# A helical minibinder on an archaeal cofactor biosynthesis protein

The surface we are looking at is made of a helix, a nearby strand and several loops. It offers glutamates, asparagines and a lysine around a nonpolar patch of methionine and phenylalanine. It belongs to our target, an archaeal dinitrogenase iron-molybdenum cofactor biosynthesis domain-containing protein, and a 92-residue minibinder covers it.

Here is the target: MTNKVGIPVNGSNVSGPGEGTEIHIFEVENTKYKLVESYENPAIKATSTRGIHMLKSVLSKNVNAIIVSEIGAPGVNFLKNKIKIYYANNMNENEAMEFYINSKLEEITVATHESPHHDGNTHKL

And here is the starting binder: SLEERIDRRLYEALKALNARLRVAALALLRAMNEGPEGRKEALRYASEVKVIAEGQEFLIRELRRRGSPYLKKARGIIQYLRNARRAQREVQ

The binder uses its first and third helices. Helix 1 lies along the target's E95, E98 and N102, while helix 3 crosses the target's Y87, N89, M91, F99 and K104.

Every structure here is a model, and computation rather than experiment decides whether a change helps binding, hurts it or leaves it alone. Each step makes replacements in the binder and is compared with the working design, the best one up to that point.

## Step 1: N33W

We begin on helix 1 with N33W, which is computed to be unfavorable. The asparagine rests against the target's T31 and hydrogen-bonds to its N102. Tryptophan keeps the T31 contact but loses the bond, which suggests that bulk cannot stand in for a well-placed amide here. We keep N33.

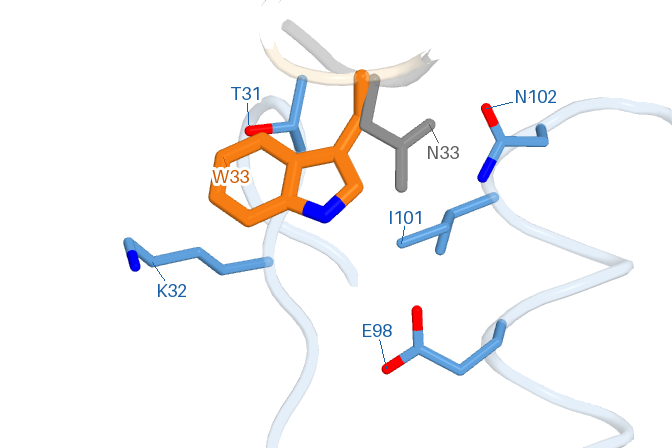
N33W near the target's T31 and N102, with the old side chain in gray, the new one in orange and target residues in blue. Each close-up shows one of several predicted models, with close polar atoms joined by dashes; the text follows the consensus of the predictions, so the two can differ.

## Step 2: A87E

For A87E, on helix 3, the predicted effect is strongly negative. The alanine sits against the target's K104, so you might expect glutamate to find a salt bridge. Instead, the variant cannot be placed reliably on the target. Perhaps the space suits only a small side chain, and the alanine stays.

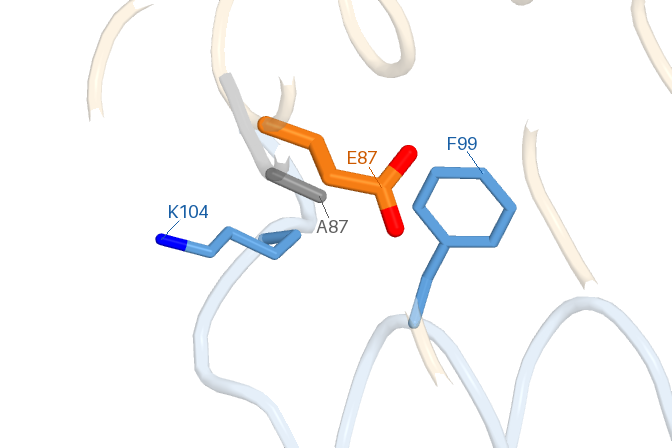
A87E with the target's F99 and K104.

## Step 3: R22Q

R22Q, on helix 1, ranks far lower. Arginine hydrogen-bonds to the target's N90, including its backbone, and forms a salt bridge with the target's E95. Glutamine is shorter and neutral, and with it no dependable model of the complex emerges. The site seems to need reach, positive charge or both, so we set glutamine aside.

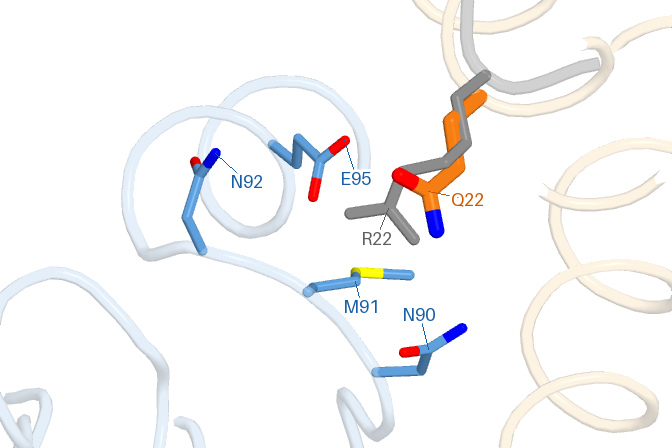
R22Q beside the target's N90 and E95.

## Step 4: N83W

N83W is computed to be highly unfavorable. The helix 3 asparagine lies over the target's M91 and F99. Tryptophan keeps those contacts and spreads to the target's Y87, A88 and N89, while the binder's Q79 loses its hydrogen bond to the target's E106. Touching more of the target is no guarantee of a gain, and the large ring may disturb the surrounding fit. N83 remains.

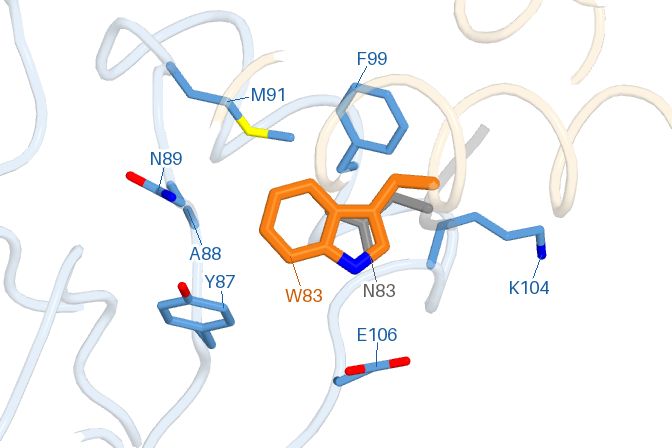
N83W among the target's Y87, A88, N89, M91 and F99.

## Step 5: R39E

With R39E, the ranking is essentially unchanged. Neither side chain at this helix 2 position holds a lasting contact with the target, which probably explains why reversing the charge matters so little. The binder's I60 picks up a contact with the target's L125, to no evident benefit. We do not adopt the replacement.

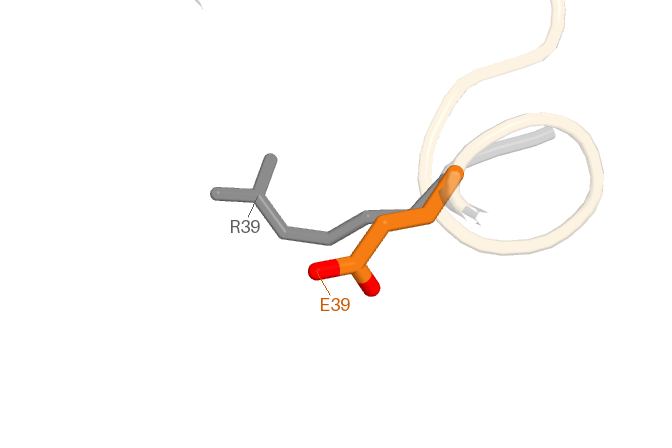
R39E, with no target residue near enough to be drawn.

## Step 6: L26E

The predicted effect of L26E is sharply negative. This helix 1 leucine leans on the target's E95 and E98, and the glutamate variant has no trustworthy bound arrangement. A leucine can nestle against the carbon stems of glutamates, whereas another carboxylate would probably repel their charged ends. We stay with leucine.

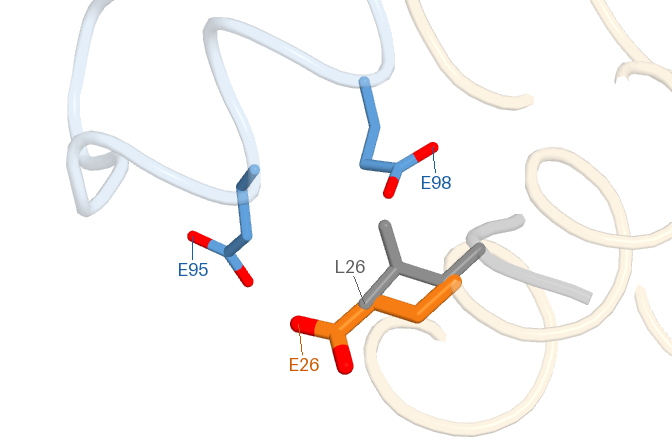
L26E facing the target's E95 and E98.

## Step 7: A87I

A87I ranks lower than the working design. Isoleucine keeps alanine's contact with the target's K104 and adds F99, and the binder's G76 gains a backbone hydrogen bond to the target's N90. But the binder's N33, Q79 and Y80 lose their hydrogen bonds to the target's N102, E106 and E95, respectively. The extra bulk appears to shift the whole interface, so alanine stays.

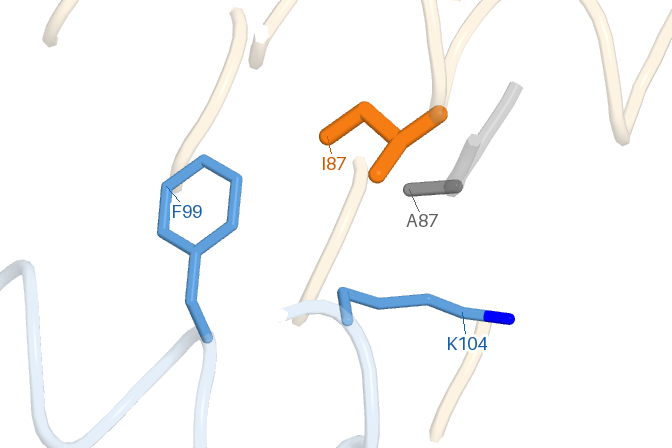
A87I next to the target's F99 and K104.

## Step 8: R75K

R75K, on helix 3, is computed to be neutral. Arginine only grazes the target's N89 and T122, and lysine only brushes its Y87 and N89. Exchanging one positive side chain for another at this fringe seems to matter little, and the working design keeps R75.

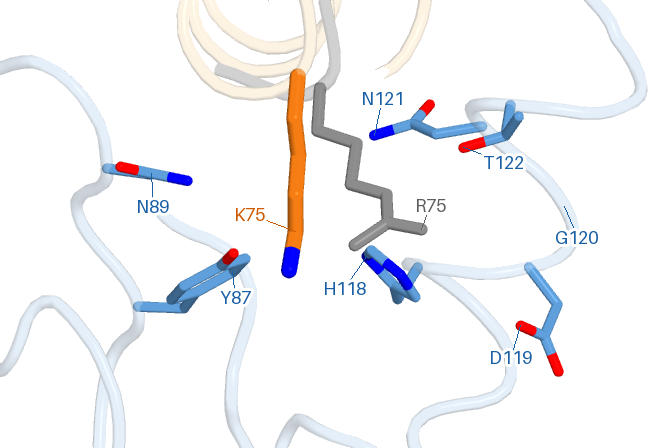
R75K with the target's Y87, N89 and T122.

## Step 9: A84V

For A84V, the predicted effect is negative. The helix 3 alanine just reaches the target's F99, and valine makes full contact with it. That sounds like a gain, so the contacts alone do not explain the result. Valine may crowd the ring, or its branched shape may suit the helix less well. We keep A84.

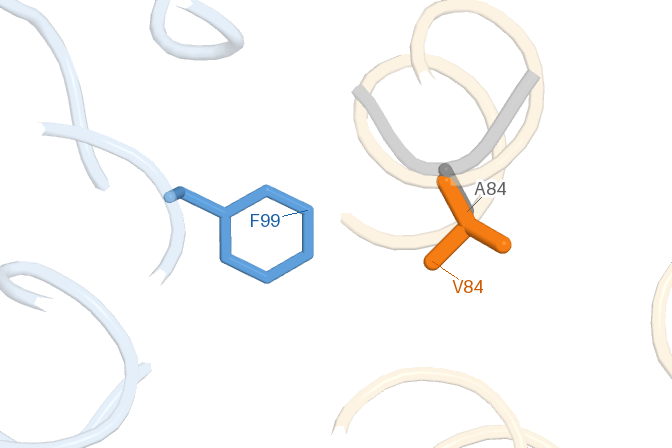
A84V beside the target's F99.

## Step 10: L26F, R75H and A84M

Together, L26F, R75H and A84M rank much lower. The original leucine contacts the target's E95 and E98, the arginine skims N89 and T122, and the alanine skims F99. The variant's position on the target is too uncertain for us to read new contacts. Crowding at binder position 26 or 84 is plausible, but we cannot single out a cause, and none of the replacements is kept.

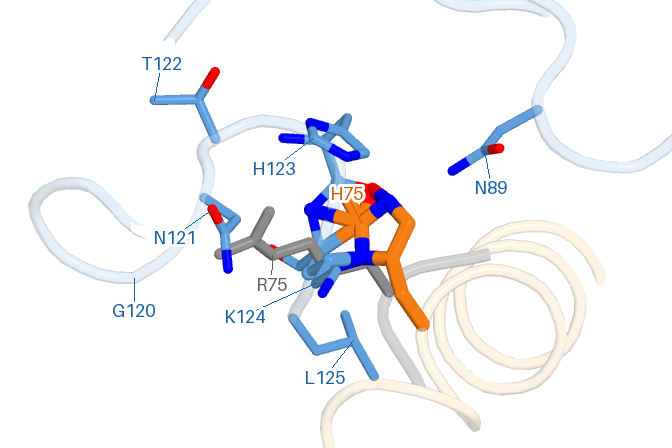
R75H with the target's N89 and its segment from G120 to L125.

## Step 11: R22K

R22K is computed to be favorable. Lysine preserves arginine's hydrogen bonds to the target's N90 and its salt bridge with E95, and now also fits closely against both residues. Elsewhere, the binder's Y80 gives up its hydrogen bond to the target's E95. Recalling glutamine, we can infer that a long, positive side chain suits this site and that the slimmer lysine fits it better. K22 enters the working design.

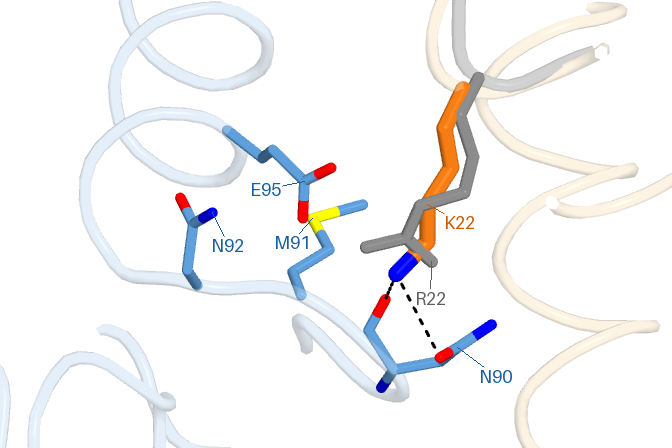
R22K alongside the target's N90 and E95.

## Step 12: R64L

R64L leaves the ranking about where it is. Both arginine and leucine at this helix 2 position stay out of regular contact with the target, so there is apparently little to gain or lose. We continue with R64.

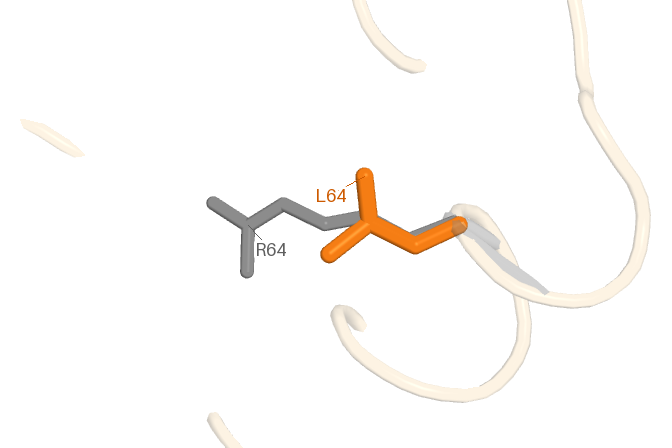
R64L, with the old binder laid onto the new pose and no target residue close enough to be drawn.

## Step 13: Q79N

The predicted effect of Q79N is positive. Both amides on helix 3 lie against the target's Y87 and N89. Glutamine hydrogen-bonds to the target's E106, whereas the shorter asparagine bonds to the backbone of N89. A short side chain meeting a backbone group may make a better-defined anchor, with less flexibility to give up. We carry N79 forward with K22.

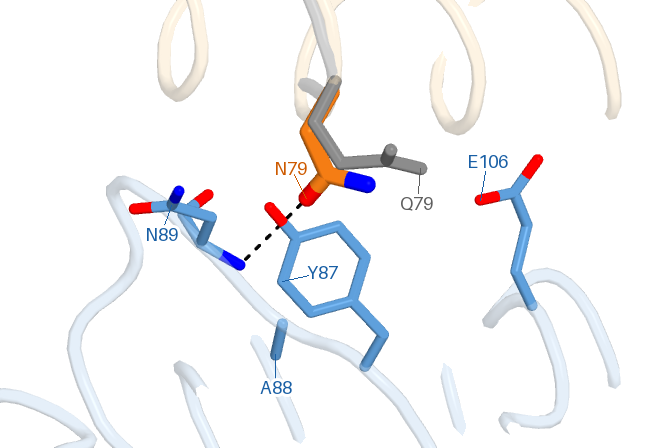
Q79N with the target's Y87, N89 and E106.

## Step 14: A25I, Y80W and A84E

The combination of A25I, Y80W and A84E is computed to be very unfavorable. In the working design, A25 on helix 1 and A84 on helix 3 lightly touch the target's F99, while Y80 covers M91 and F99. No credible pose is found for the variant. Each replacement adds bulk around the same ring, and one adds charge, so the patch may be overfilled, though the individual effects are unknown. All are discarded.

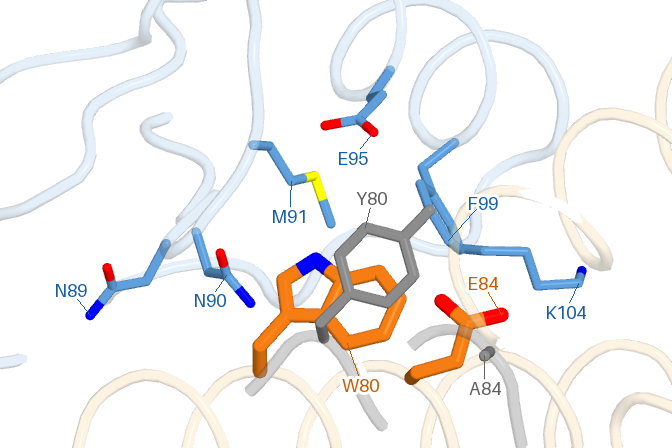
Y80W and A84E near the target's M91 and F99, with the variant laid onto the earlier design's pose.

## Step 15: A87E

A87E, now made alongside K22 and N79, again ranks far lower. This time we have a pose to inspect. Glutamate loses alanine's contact with the target's K104 and only skims F99. The binder's R86 and E90 also lose close packing with K104, and its N33 pulls away from the target's T31. As with isoleucine, a larger side chain seems to unsettle contacts well beyond its own, and A87 stays.

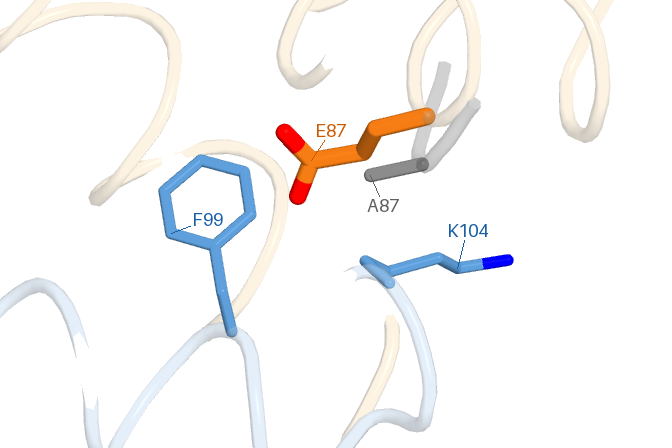
A87E shown with the target's F99 and K104.

## Step 16: A19E, K22R and N79Q

For A19E, K22R and N79Q together, the predicted effect is negative. Position 19 on helix 1 has no persistent target contact either way. R22 keeps the polar links but loses lysine's snug fit against the target's E95, and Q79 trades the target's N89 backbone for E106. The binder's Y80 regains its bond to E95, and its R75 meets the target's L125.

Undoing two favorable replacements is the likely cause, although the part played by A19E is not isolated. The working design stands.

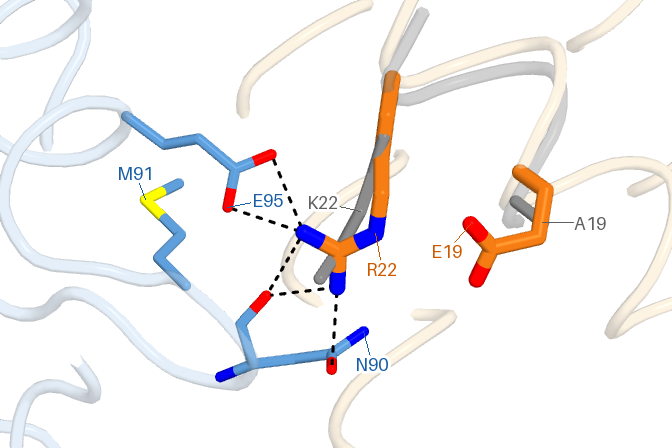
K22R and A19E with the target's N90, M91 and E95.

## Step 17: N18D, L26I and K72R

With N18D, L26I and K72R, the design ranks higher. On helix 1, aspartate keeps asparagine's hydrogen bond to the target's N90, and isoleucine keeps leucine's contacts with E95 and E98. Position 72 on helix 3 holds no stable target contact before or after.

Elsewhere, the binder's G76 gains a backbone hydrogen bond to the target's N90, and its Y80 settles against E95. Meanwhile, the binder's K22 loses both its packing and its salt bridge with E95, so that charge pair appears dispensable here. A small resettling of the interface may explain the gain, but no single replacement can take the credit. All three join the working design.

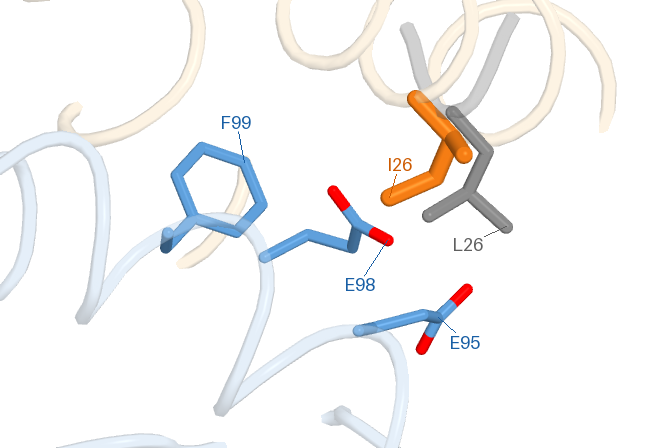
L26I against the target's E95, E98 and F99.

## Step 18: R30K

R30K is computed to make no appreciable difference. The helix 1 arginine lies against the target's E98 and forms a salt bridge with it. Lysine keeps the contact without the bridge, while the binder's N83 gains a contact with the target's L105. Either the changes offset each other or the bridge contributes little. We retain R30.

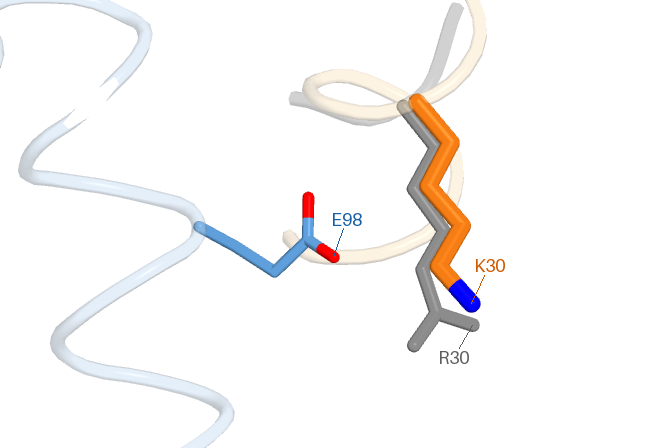
R30K beside the target's E98.

## The resulting design

The best design overall carries N18D, R22K, L26I, K72R and Q79N. It ranks far higher than the start, and its interface is predicted with confidence.

Here is its sequence: SLEERIDRRLYEALKALDARLKVAAIALLRAMNEGPEGRKEALRYASEVKVIAEGQEFLIRELRRRGSPYLRKARGIINYLRNARRAQREVQ

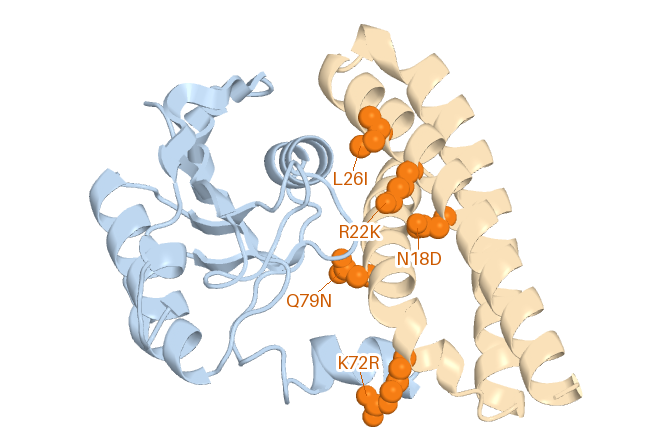
The whole final complex, with the target in pale blue, the binder in pale orange and the side chains that differ from the start as orange spheres.

## What this target wants from a binder

Around the target's N89 and N90, the predictions favor well-placed hydrogen bonds. The binder's D18, K22 and G76 backbone converge on N90, and its N79 reaches the backbone of N89. Lysine is preferred to arginine at position 22, and asparagine to glutamine at 79.

Along the target's helix, the favored designs place an aliphatic side chain, leucine or isoleucine, at binder position 26 against E95 and E98. The binder's L29 covers the target's E98, F99 and N102, arginine and lysine serve about equally at position 30, and an amide at 33 bonds to N102.

Over the target's M91 and F99, the predictions favor keeping the binder's Y80 and compact N83, with alanine at 84. At the target's K104, they favor a small alanine at binder position 87, flanked by R86 and the salt-bridging E90. Positions 39, 64 and 75 tolerate the single replacements tried.

What the predictions disfavor is an acid at binder position 26, glutamine at 22, tryptophan at 33 or 83, and the larger side chains tried at 84 and 87. On this surface, the models reward side chains that fit the available space and leave the binder's hydrogen bonds well placed.